# Fitting a helical minibinder to an Actinomycetaceae tail assembly chaperone

This site on an Actinomycetaceae tail assembly chaperone posed a mixed chemical problem: its helices presented aromatic and aliphatic side chains alongside charged ones. A binder had to cover the nonpolar surface while leaving polar groups access to water or a partner.

Target sequence: MTTPNQNTTVLTLATIRKDAPKPAEERTFIFRIAQGKEITFGDALRWTGERALRAKPLIDALTGDGVELGVNQAMKYWLSEEDYAELAAADMSAIDRLTLFKQVVSWATAGLSVGE

Starting 92-residue binder: DDDEDDEDDKEELEKLKKELEKMVNNPDGASDEEILKSMSRVVKFAKKNDLIDESLLDFAKKVYLKIDSPQFKNIMLFLIYYVQAEIKEKKQ

The predicted pose of the binder on its target:
């Protein structure tokens, strides 16, 4: 293994992590479906552009559909696959699912005001 | 069951919408994040005062078209679904 010479700049992942600002604690929203069954919504404000681009085709396919379908697909993108499977299997009405989504959106957008 | 003056709340909502309209129509205007913050504020005010309706939904859809950043555009779409869900509950 040779060391870099004087004309080469080497950047390592360890150096990036050492010099990077420490990440703030990520905001999460936890919904307890039942005792011992929780799902976690991450902070959509912190999504990278790549994740946001992956969501666009799923979300765009919701235009022109009913709000219930759109909300379910938004939550599918928002949650991990495991957590969405728990939500999809839950004994919850369409109104329960809309109510949950509204609370998660309200929570997510409140982060905009706090982060001022 | 809000006893506040409805005409003052409607006027304030229209003022907030007009301010946001200026932001989105100004070529040197606000960032997408600032536009989203303003739209979130409009929606929260409308919800608090029972003013969410189809006119607000149409307005939100127009704002959505002006946001370019995929990150903030997706959250704007979530706000649109929030407004749609509120309208649906009023019809029941």
């Amino acid at each position: 293994m040779t060391t870099p010479n004087q004309n080469t700049t080497v950047l390592t992942l360890a150096t990036i992590r050492k010099d990077a600002p420490k990440p703030a604690e990520e905001r999460t929203f936890i919904f307890r479906i039942a005792q011992g069954k929780e799902i976690t919504f991450g902070d959509a404000l912190r999504w990278t552009g790549e994740r946001a681009l992956r969501a666009k085709p799923l979300i765009d396919a919701l235009t022109g559909d009913g709000v219930e379908l759109g909300v379910n697909q938004a939550m599918k993108y928002w949650l991990s696959e495991e957590d969405y499977a728990e939500l999809a299997a839950a004994d919850m009405s369409a109104i329960d699912r809309l109510t949950l989504f509204k609370q998660v959106v309200s929570w997510a957008t409140a982060g905009l005001s706090v982060g001022e | 069951d809000d006893d506040e003056d409805d005409e003052d709340d409607k006027e304030e909502l229209e003022k907030l919408k007009k301010e946001l309209e200026k932001m989105v129509n100004n070529p040197d205007g606000a960032s997408d994040e600032e536009i989203l913050k303003s739209m979130s504020r409009v929606v929260k005010f409308a919800k608090k005062n029972d003013l969410i309706d189809e006119s607000l939904l149409d307005f939100a859809k127009k704002v959505y078209l002006k946001i370019d950043s995929p990150q903030f555009k997706n959250i704007m779409l979530f706000l649109i679904y929030y407004v749609q869900a509120e309208i649906k509950e009023k019809k029941q």

Binder helix 4 supplied most of the initial interface, and helix 2 touched target L112. All structures and binding effects were computed, and none was tested experimentally. Each design was made from the best so far, called the parent. Residues belong to the binder unless assigned to the target.

## 1. F78→M

Predicted affinity after F78→M stood below the parent's. The phenylalanine, on helix 4, had nestled among target W47, A74, W78 and F101. Methionine reached target Y77 but lost W47, suggesting that a flexible chain filled this aromatic pocket less well than a flat ring.

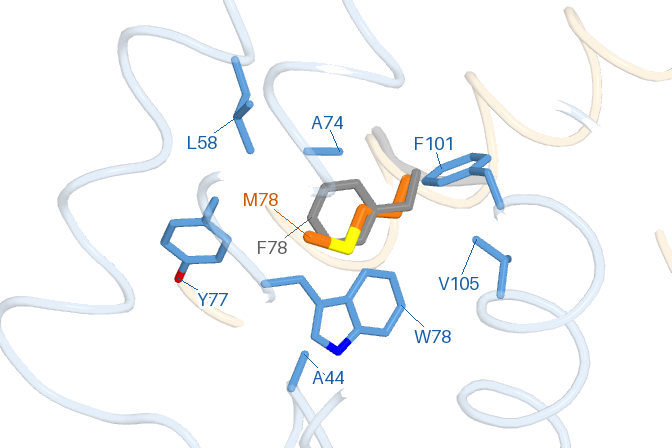
F78→M, with the old side chain gray, the new one orange, and target residues including Y77, W78 and F101 blue. Dashes in these pictures mark polar contacts in a single prediction; the text goes by what most predictions agree on, which may be fewer bonds.

## 2. L77→F/Y82→A/E86→D

In modeled binding, the L77→F/Y82→A/E86→D variant was severely impaired. In the parent, L77 met target I59, Y82 covered target K102 and V105, and E86 formed a salt bridge with that lysine. The variant could not be placed reliably, so the cause remained unclear.

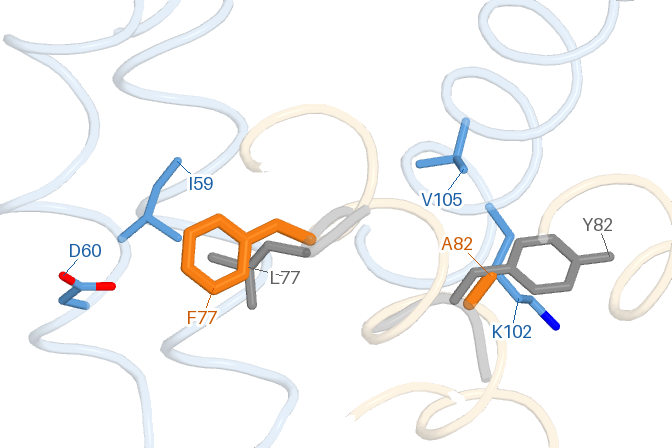
L77→F/Y82→A laid onto the parent's pose, near target I59, K102 and V105.

## 3. P70→Y/Q71→I/I75→L/Q84→L

Modeled here was P70→Y/Q71→I/I75→L/Q84→L, which appeared to impair binding. Both leucines preserved their predecessors' contacts, but Y70 lost target A52. Isoleucine lay against target L45 without glutamine's hydrogen bond to its backbone, possibly leaving a polar group unsatisfied.

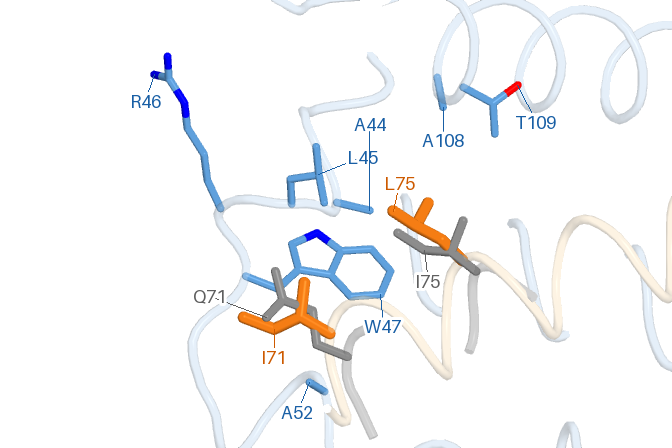
Q71→I/I75→L beside target A44, L45 and W47.

## 4. Y81→L

Computed affinity after Y81→L rose above the parent's, and the mutation was carried forward. Tyrosine had contacted target L62, G70, V71 and F101. Leucine kept only G70 and F101 of these, while binder K88 gained target V67. The smaller side chain may have let helix 4 settle more comfortably.

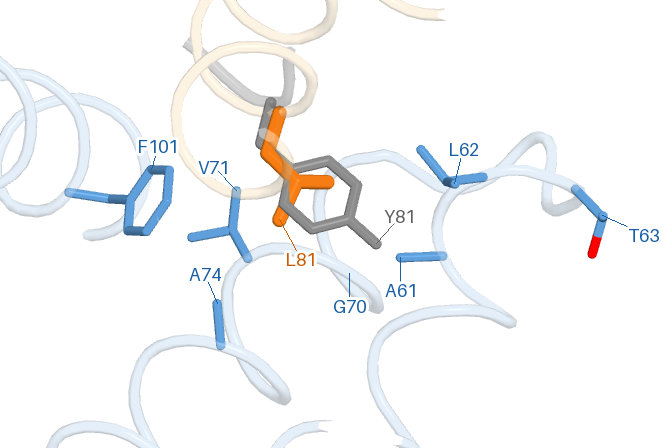
Y81→L among target L62, G70, V71 and F101.

## 5. S40→V/R41→S/E89→I

Binding of the S40→V/R41→S/E89→I variant was predicted to improve, and it became the parent. On helix 2, valine firmed up a marginal contact with target T109 and L112, S41 grazed target S113 and V114, and K44 gained a hydrogen bond to target S113.

On helix 4, I89 exchanged a salt bridge to target K102 for packing against target L98 and K102, plausibly using the lysine's hydrocarbon stem as nonpolar surface. No single mutation could be credited.

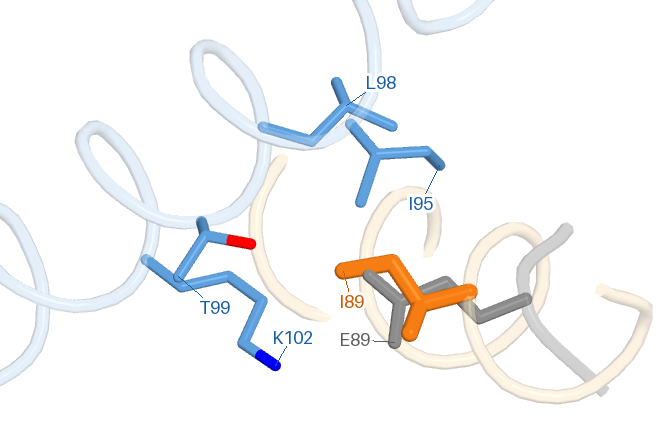
E89→I near target I95, L98 and K102.

## 6. K44→H

When modeled, K44→H appeared to leave binding unaffected. Histidine kept the hydrogen bond to target S113 and added packing and a hydrogen bond with target T109. Such bonds compete with water, which may explain why they brought no gain. The parent was retained.

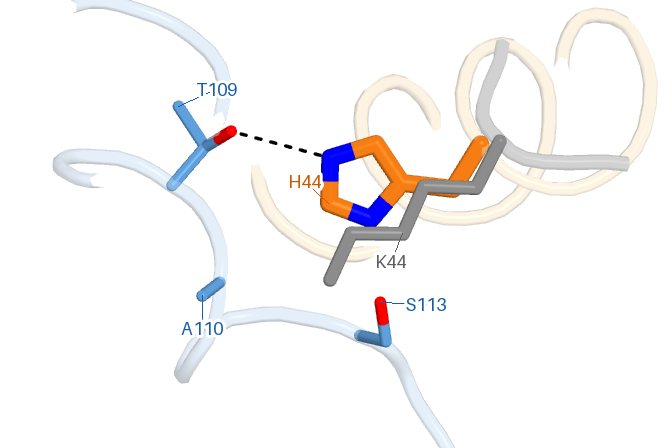
K44→H beside target T109, A110 and S113.

## 7. K37→R/K44→R/Y82→F

Expected affinity after K37→R/K44→R/Y82→F stood level with the parent's. R37 added hydrogen bonds to the backbone of target G111 and L112, while R44 switched from target S113 to the backbone of target S106. F82 still covered target K102 and V105, suggesting that the tyrosine hydroxyl was dispensable.

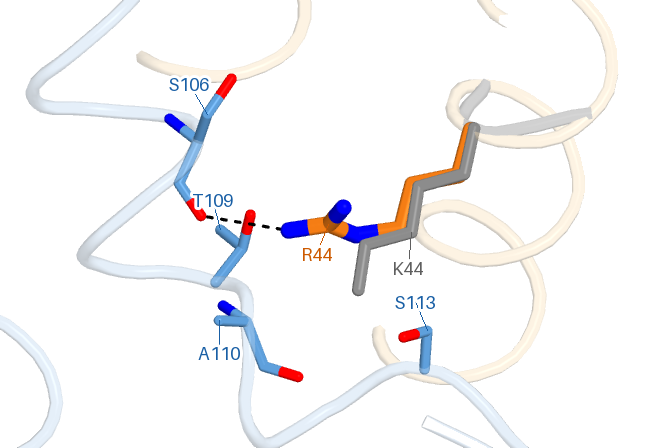
K44→R near target S106, T109 and S113.

## 8. D9→N/N74→L/M76→F/L77→A

Predicted binding improved for D9→N/N74→L/M76→F/L77→A, and all four mutations were carried forward. N74 had hydrogen-bonded to the backbone of target A52, whereas leucine fitted among target W47, A52, A55, I59 and Y77. A77 only brushed target I59, where L77 had packed, and Y64 regained contact there. Q71 added a hydrogen bond to the backbone of target W47.

Positions 9 and 76 had no persistent target contact. Burying L74 in nonpolar surroundings was therefore a likely contributor, though it was not isolated.

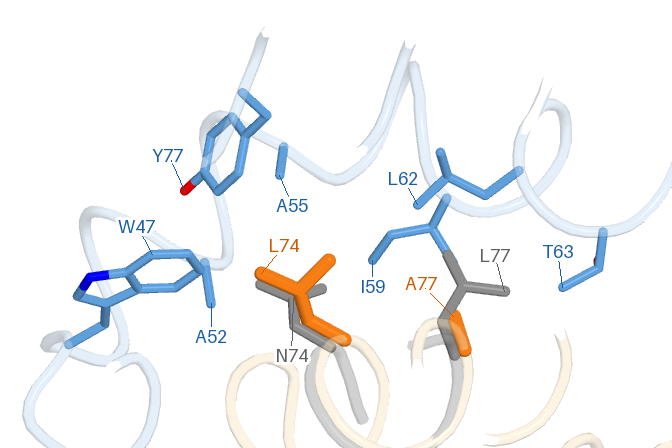
N74→L/L77→A among target W47, A52, I59 and Y77.

## 9. V40→I/L81→A/Y82→R

The model of V40→I/L81→A/Y82→R indicated greatly impaired binding. The pose shifted and all three positions disengaged, including 81, where the parent's leucine by then touched target L62, G70, V71 and F101. Removing that bulk and placing a positive charge near target K102 could both have contributed.

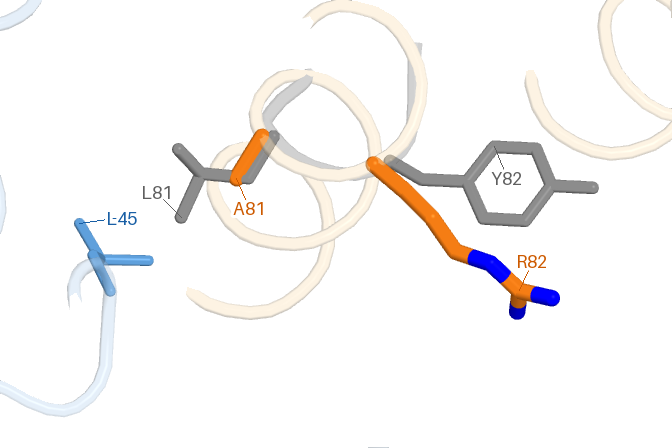
L81→A/Y82→R with target L45, the old binder laid onto the new pose.

## 10. K37→L/P70→W/F78→N/I89→F

Predicted affinity after K37→L/P70→W/F78→N/I89→F fell far below the parent's. L37, W70 and F89 kept or extended existing contacts. N78 touched target L45 and hydrogen-bonded to target W78 but gave up the ring's packing. A small amide was probably costly in so hydrophobic a pocket.

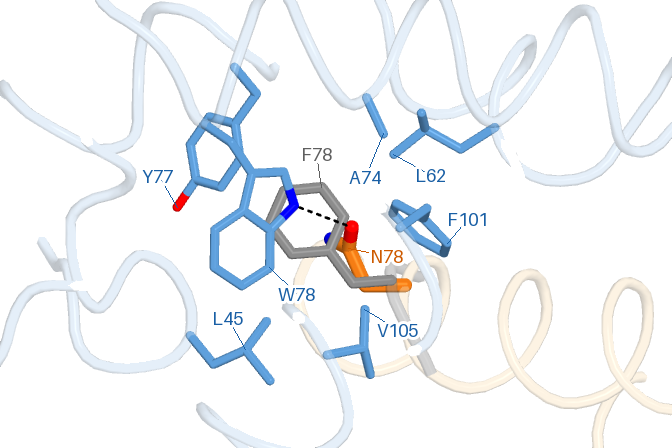
F78→N among target L45, A74, W78 and F101.

## 11. K44→H/D50→N/Q84→A

In computed binding, the K44→H/D50→N/Q84→A variant was essentially unchanged. H44 lost the hydrogen bond to target S113, loop position 50 stayed out of contact, and A84 still met target V67. Neither that bond nor glutamine's length seemed essential.

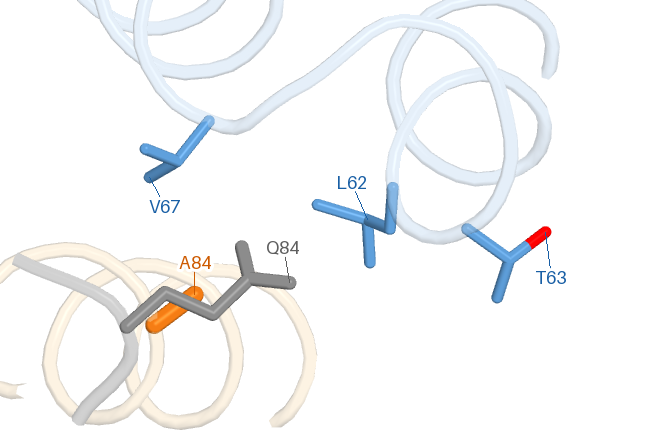
Q84→A near target L62, T63 and V67.

## 12. S41→I/P70→W/I80→S/A85→Y

Modeled together, S41→I/P70→W/I80→S/A85→Y appeared to weaken binding sharply. I41 lost serine's hydrogen bond to the backbone of target V114, W70 left target A52 for K56 and I59, and S80 released target T63. Y85 gained a hydrogen bond to target T99, but K88 lost target V67 and L98. The larger rings may have disturbed the seating of helix 4.

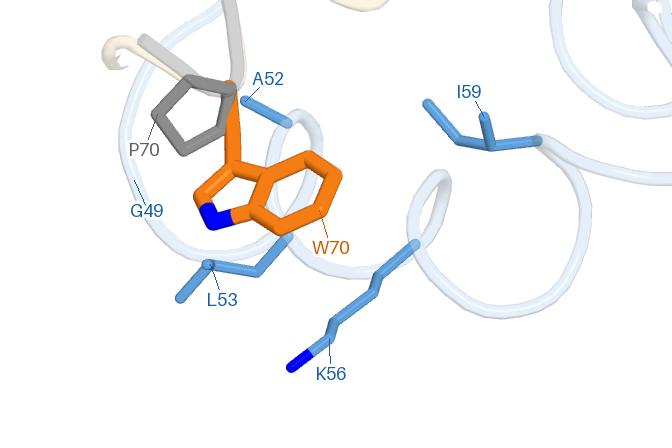
P70→W near target A52, L53, K56 and I59.

## 13. S41→R

Expected affinity after S41→R stayed level with the parent's. Restoring the original arginine replaced the hydrogen bond to the backbone of target V114 with a glancing touch. This suggested that design 5 owed more to its other mutations.

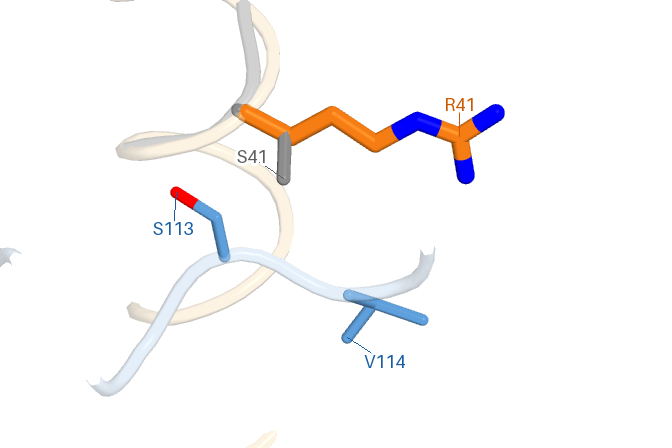
S41→R beside target S113 and V114.

## 14. F78→I/Q84→L/I89→W

Binding of F78→I/Q84→L/I89→W was predicted to be heavily impaired. Of the pocket residues around F78, isoleucine reached only target W78. L84 kept target V67, while W89 lost target I95. Hydrophobicity alone seemed insufficient at position 78, although the other mutations could have shared the cost.

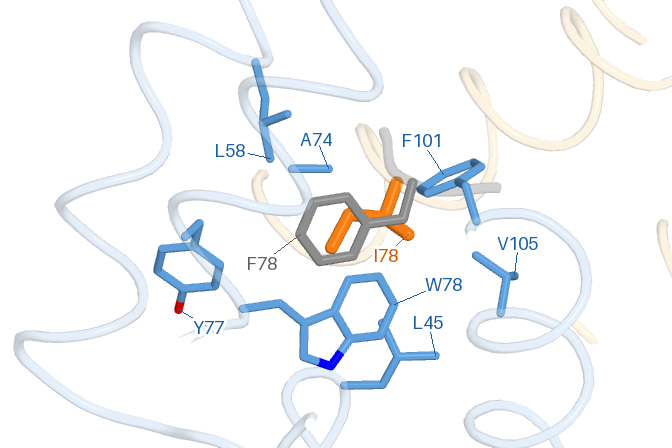
F78→I among target A74, W78 and F101.

## 15. V40→A

Modeling V40→A left binding apparently unaffected. Alanine kept target L112 but no longer reached target T109, and K44 lost its bond to target S113. This part of helix 2 seemed tolerant of reduced contact.

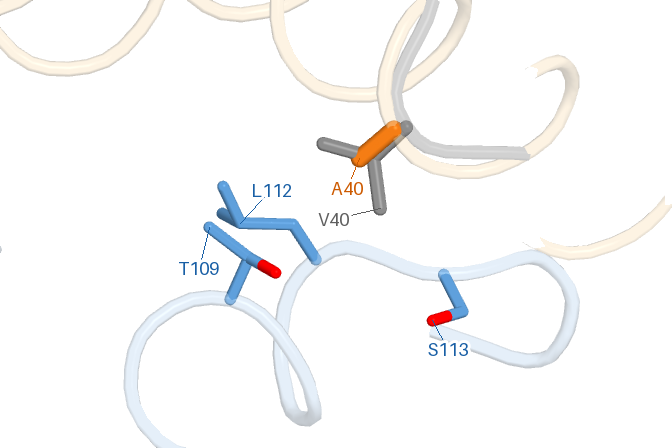
V40→A near target T109, L112 and S113.

## 16. S41→N/Y82→V/Q84→L/E86→Y

Computed affinity after S41→N/Y82→V/Q84→L/E86→Y stood far below the parent's. N41 lost target V114, while L84 kept target V67. V82 retained target K102 and V105 and added F101, and Y86 touched the lysine without a salt bridge. Losing both the ring at 82 and the charge at 86 offered a plausible explanation.

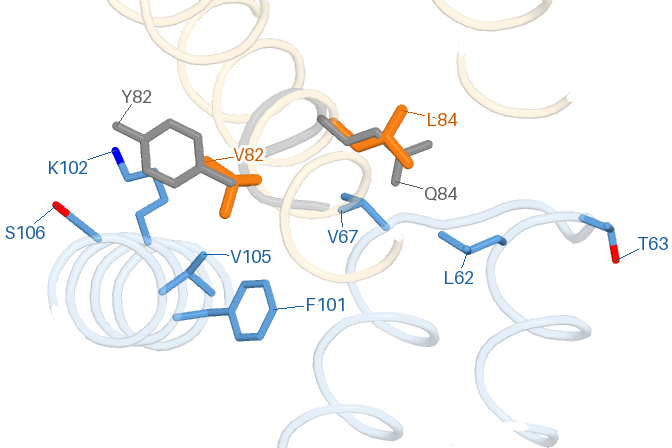
Y82→V/Q84→L near target V67, F101, K102 and V105.

## 17. K37→F/K88→N/I89→F

In predicted binding, K37→F/K88→N/I89→F was much impaired. F37 still met target L112 and F89 added target T99, but N88 and A85 lost target L98, and Q92 lost target I95. A shorter residue at 88 beside a bulkier one at 89 may have loosened the helix end.

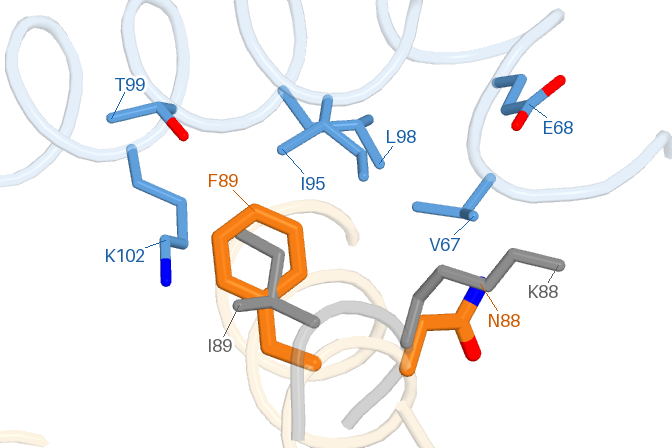
K88→N/I89→F near target V67, I95, L98 and T99.

## 18. S41→M/L74→V/E86→W/I89→Y

Modeled here was S41→M/L74→V/E86→W/I89→Y, which appeared to reduce binding. M41 merely grazed target V114, V74 fell short of target A55 and I59, and W86 removed the salt bridge to target K102. New hydrogen bonds from Y89 to target E68 and K102 apparently did not compensate.

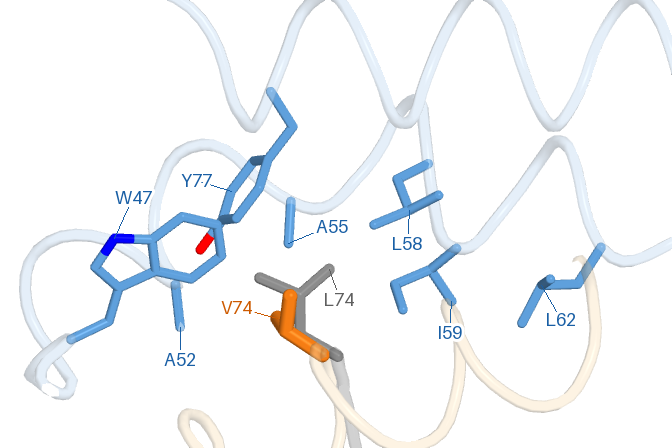
L74→V among target W47, A55, I59 and Y77.

## 19. Q84→E

Predicted affinity after Q84→E stood about level with the parent's. Glutamate lay against target V67 as glutamine had, perhaps with its charge facing water.

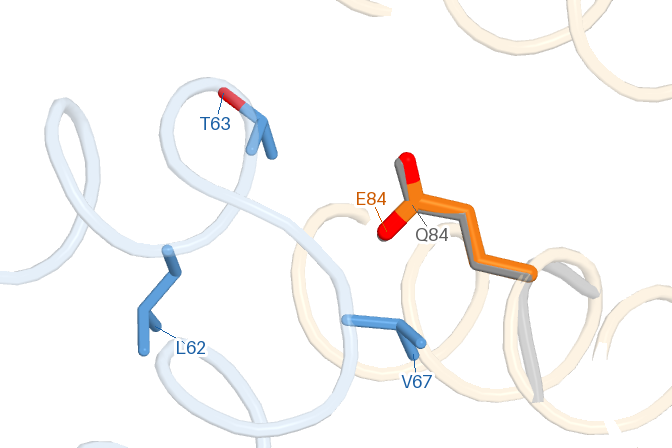
Q84→E near target L62, T63 and V67.

## The best design and what the target favored

Design 8 remained the best, with predicted binding far stronger than the start's. It carried D9→N/S40→V/R41→S/N74→L/M76→F/L77→A/Y81→L/E89→I.

Final sequence: DDDEDDEDNKEELEKLKKELEKMVNNPDGASDEEILKSMVSVVKFAKKNDLIDESLLDFAKKVYLKIDSPQFKLIFAFLILYVQAEIKIKKQ

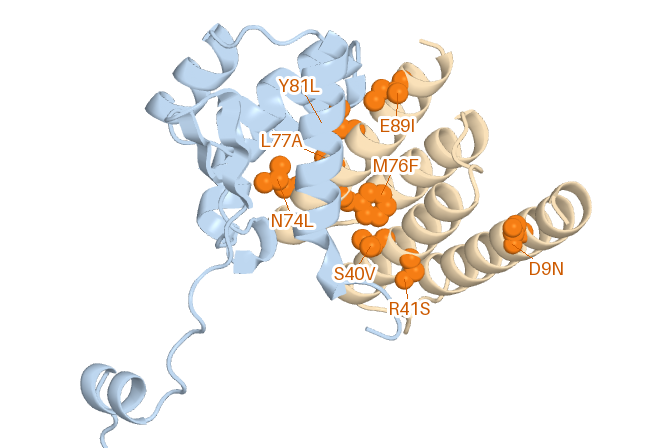
The final complex, with the target pale blue, the binder pale orange and side chains changed from the start as orange spheres.

The predictions favored a closely fitted nonpolar face on helix 4. The clearest evidence supported phenylalanine at 78, among target W47, W78 and F101, and leucine over tyrosine at 81. Combined mutations pointed less directly to leucine at 74 and isoleucine at 89, with an aromatic ring at 82 and glutamate at 86 flanking target K102. Positions 40, 41, 44 and 84 tolerated some variation, and extra hydrogen bonds from helix 2 brought no predicted gain.

The models argued against replacing F78, stripping position 81 to alanine, or adding large rings at 70, 85, 86 or 89. Apart from F78→M, those changes were tried only in combination, so their individual costs remained uncertain.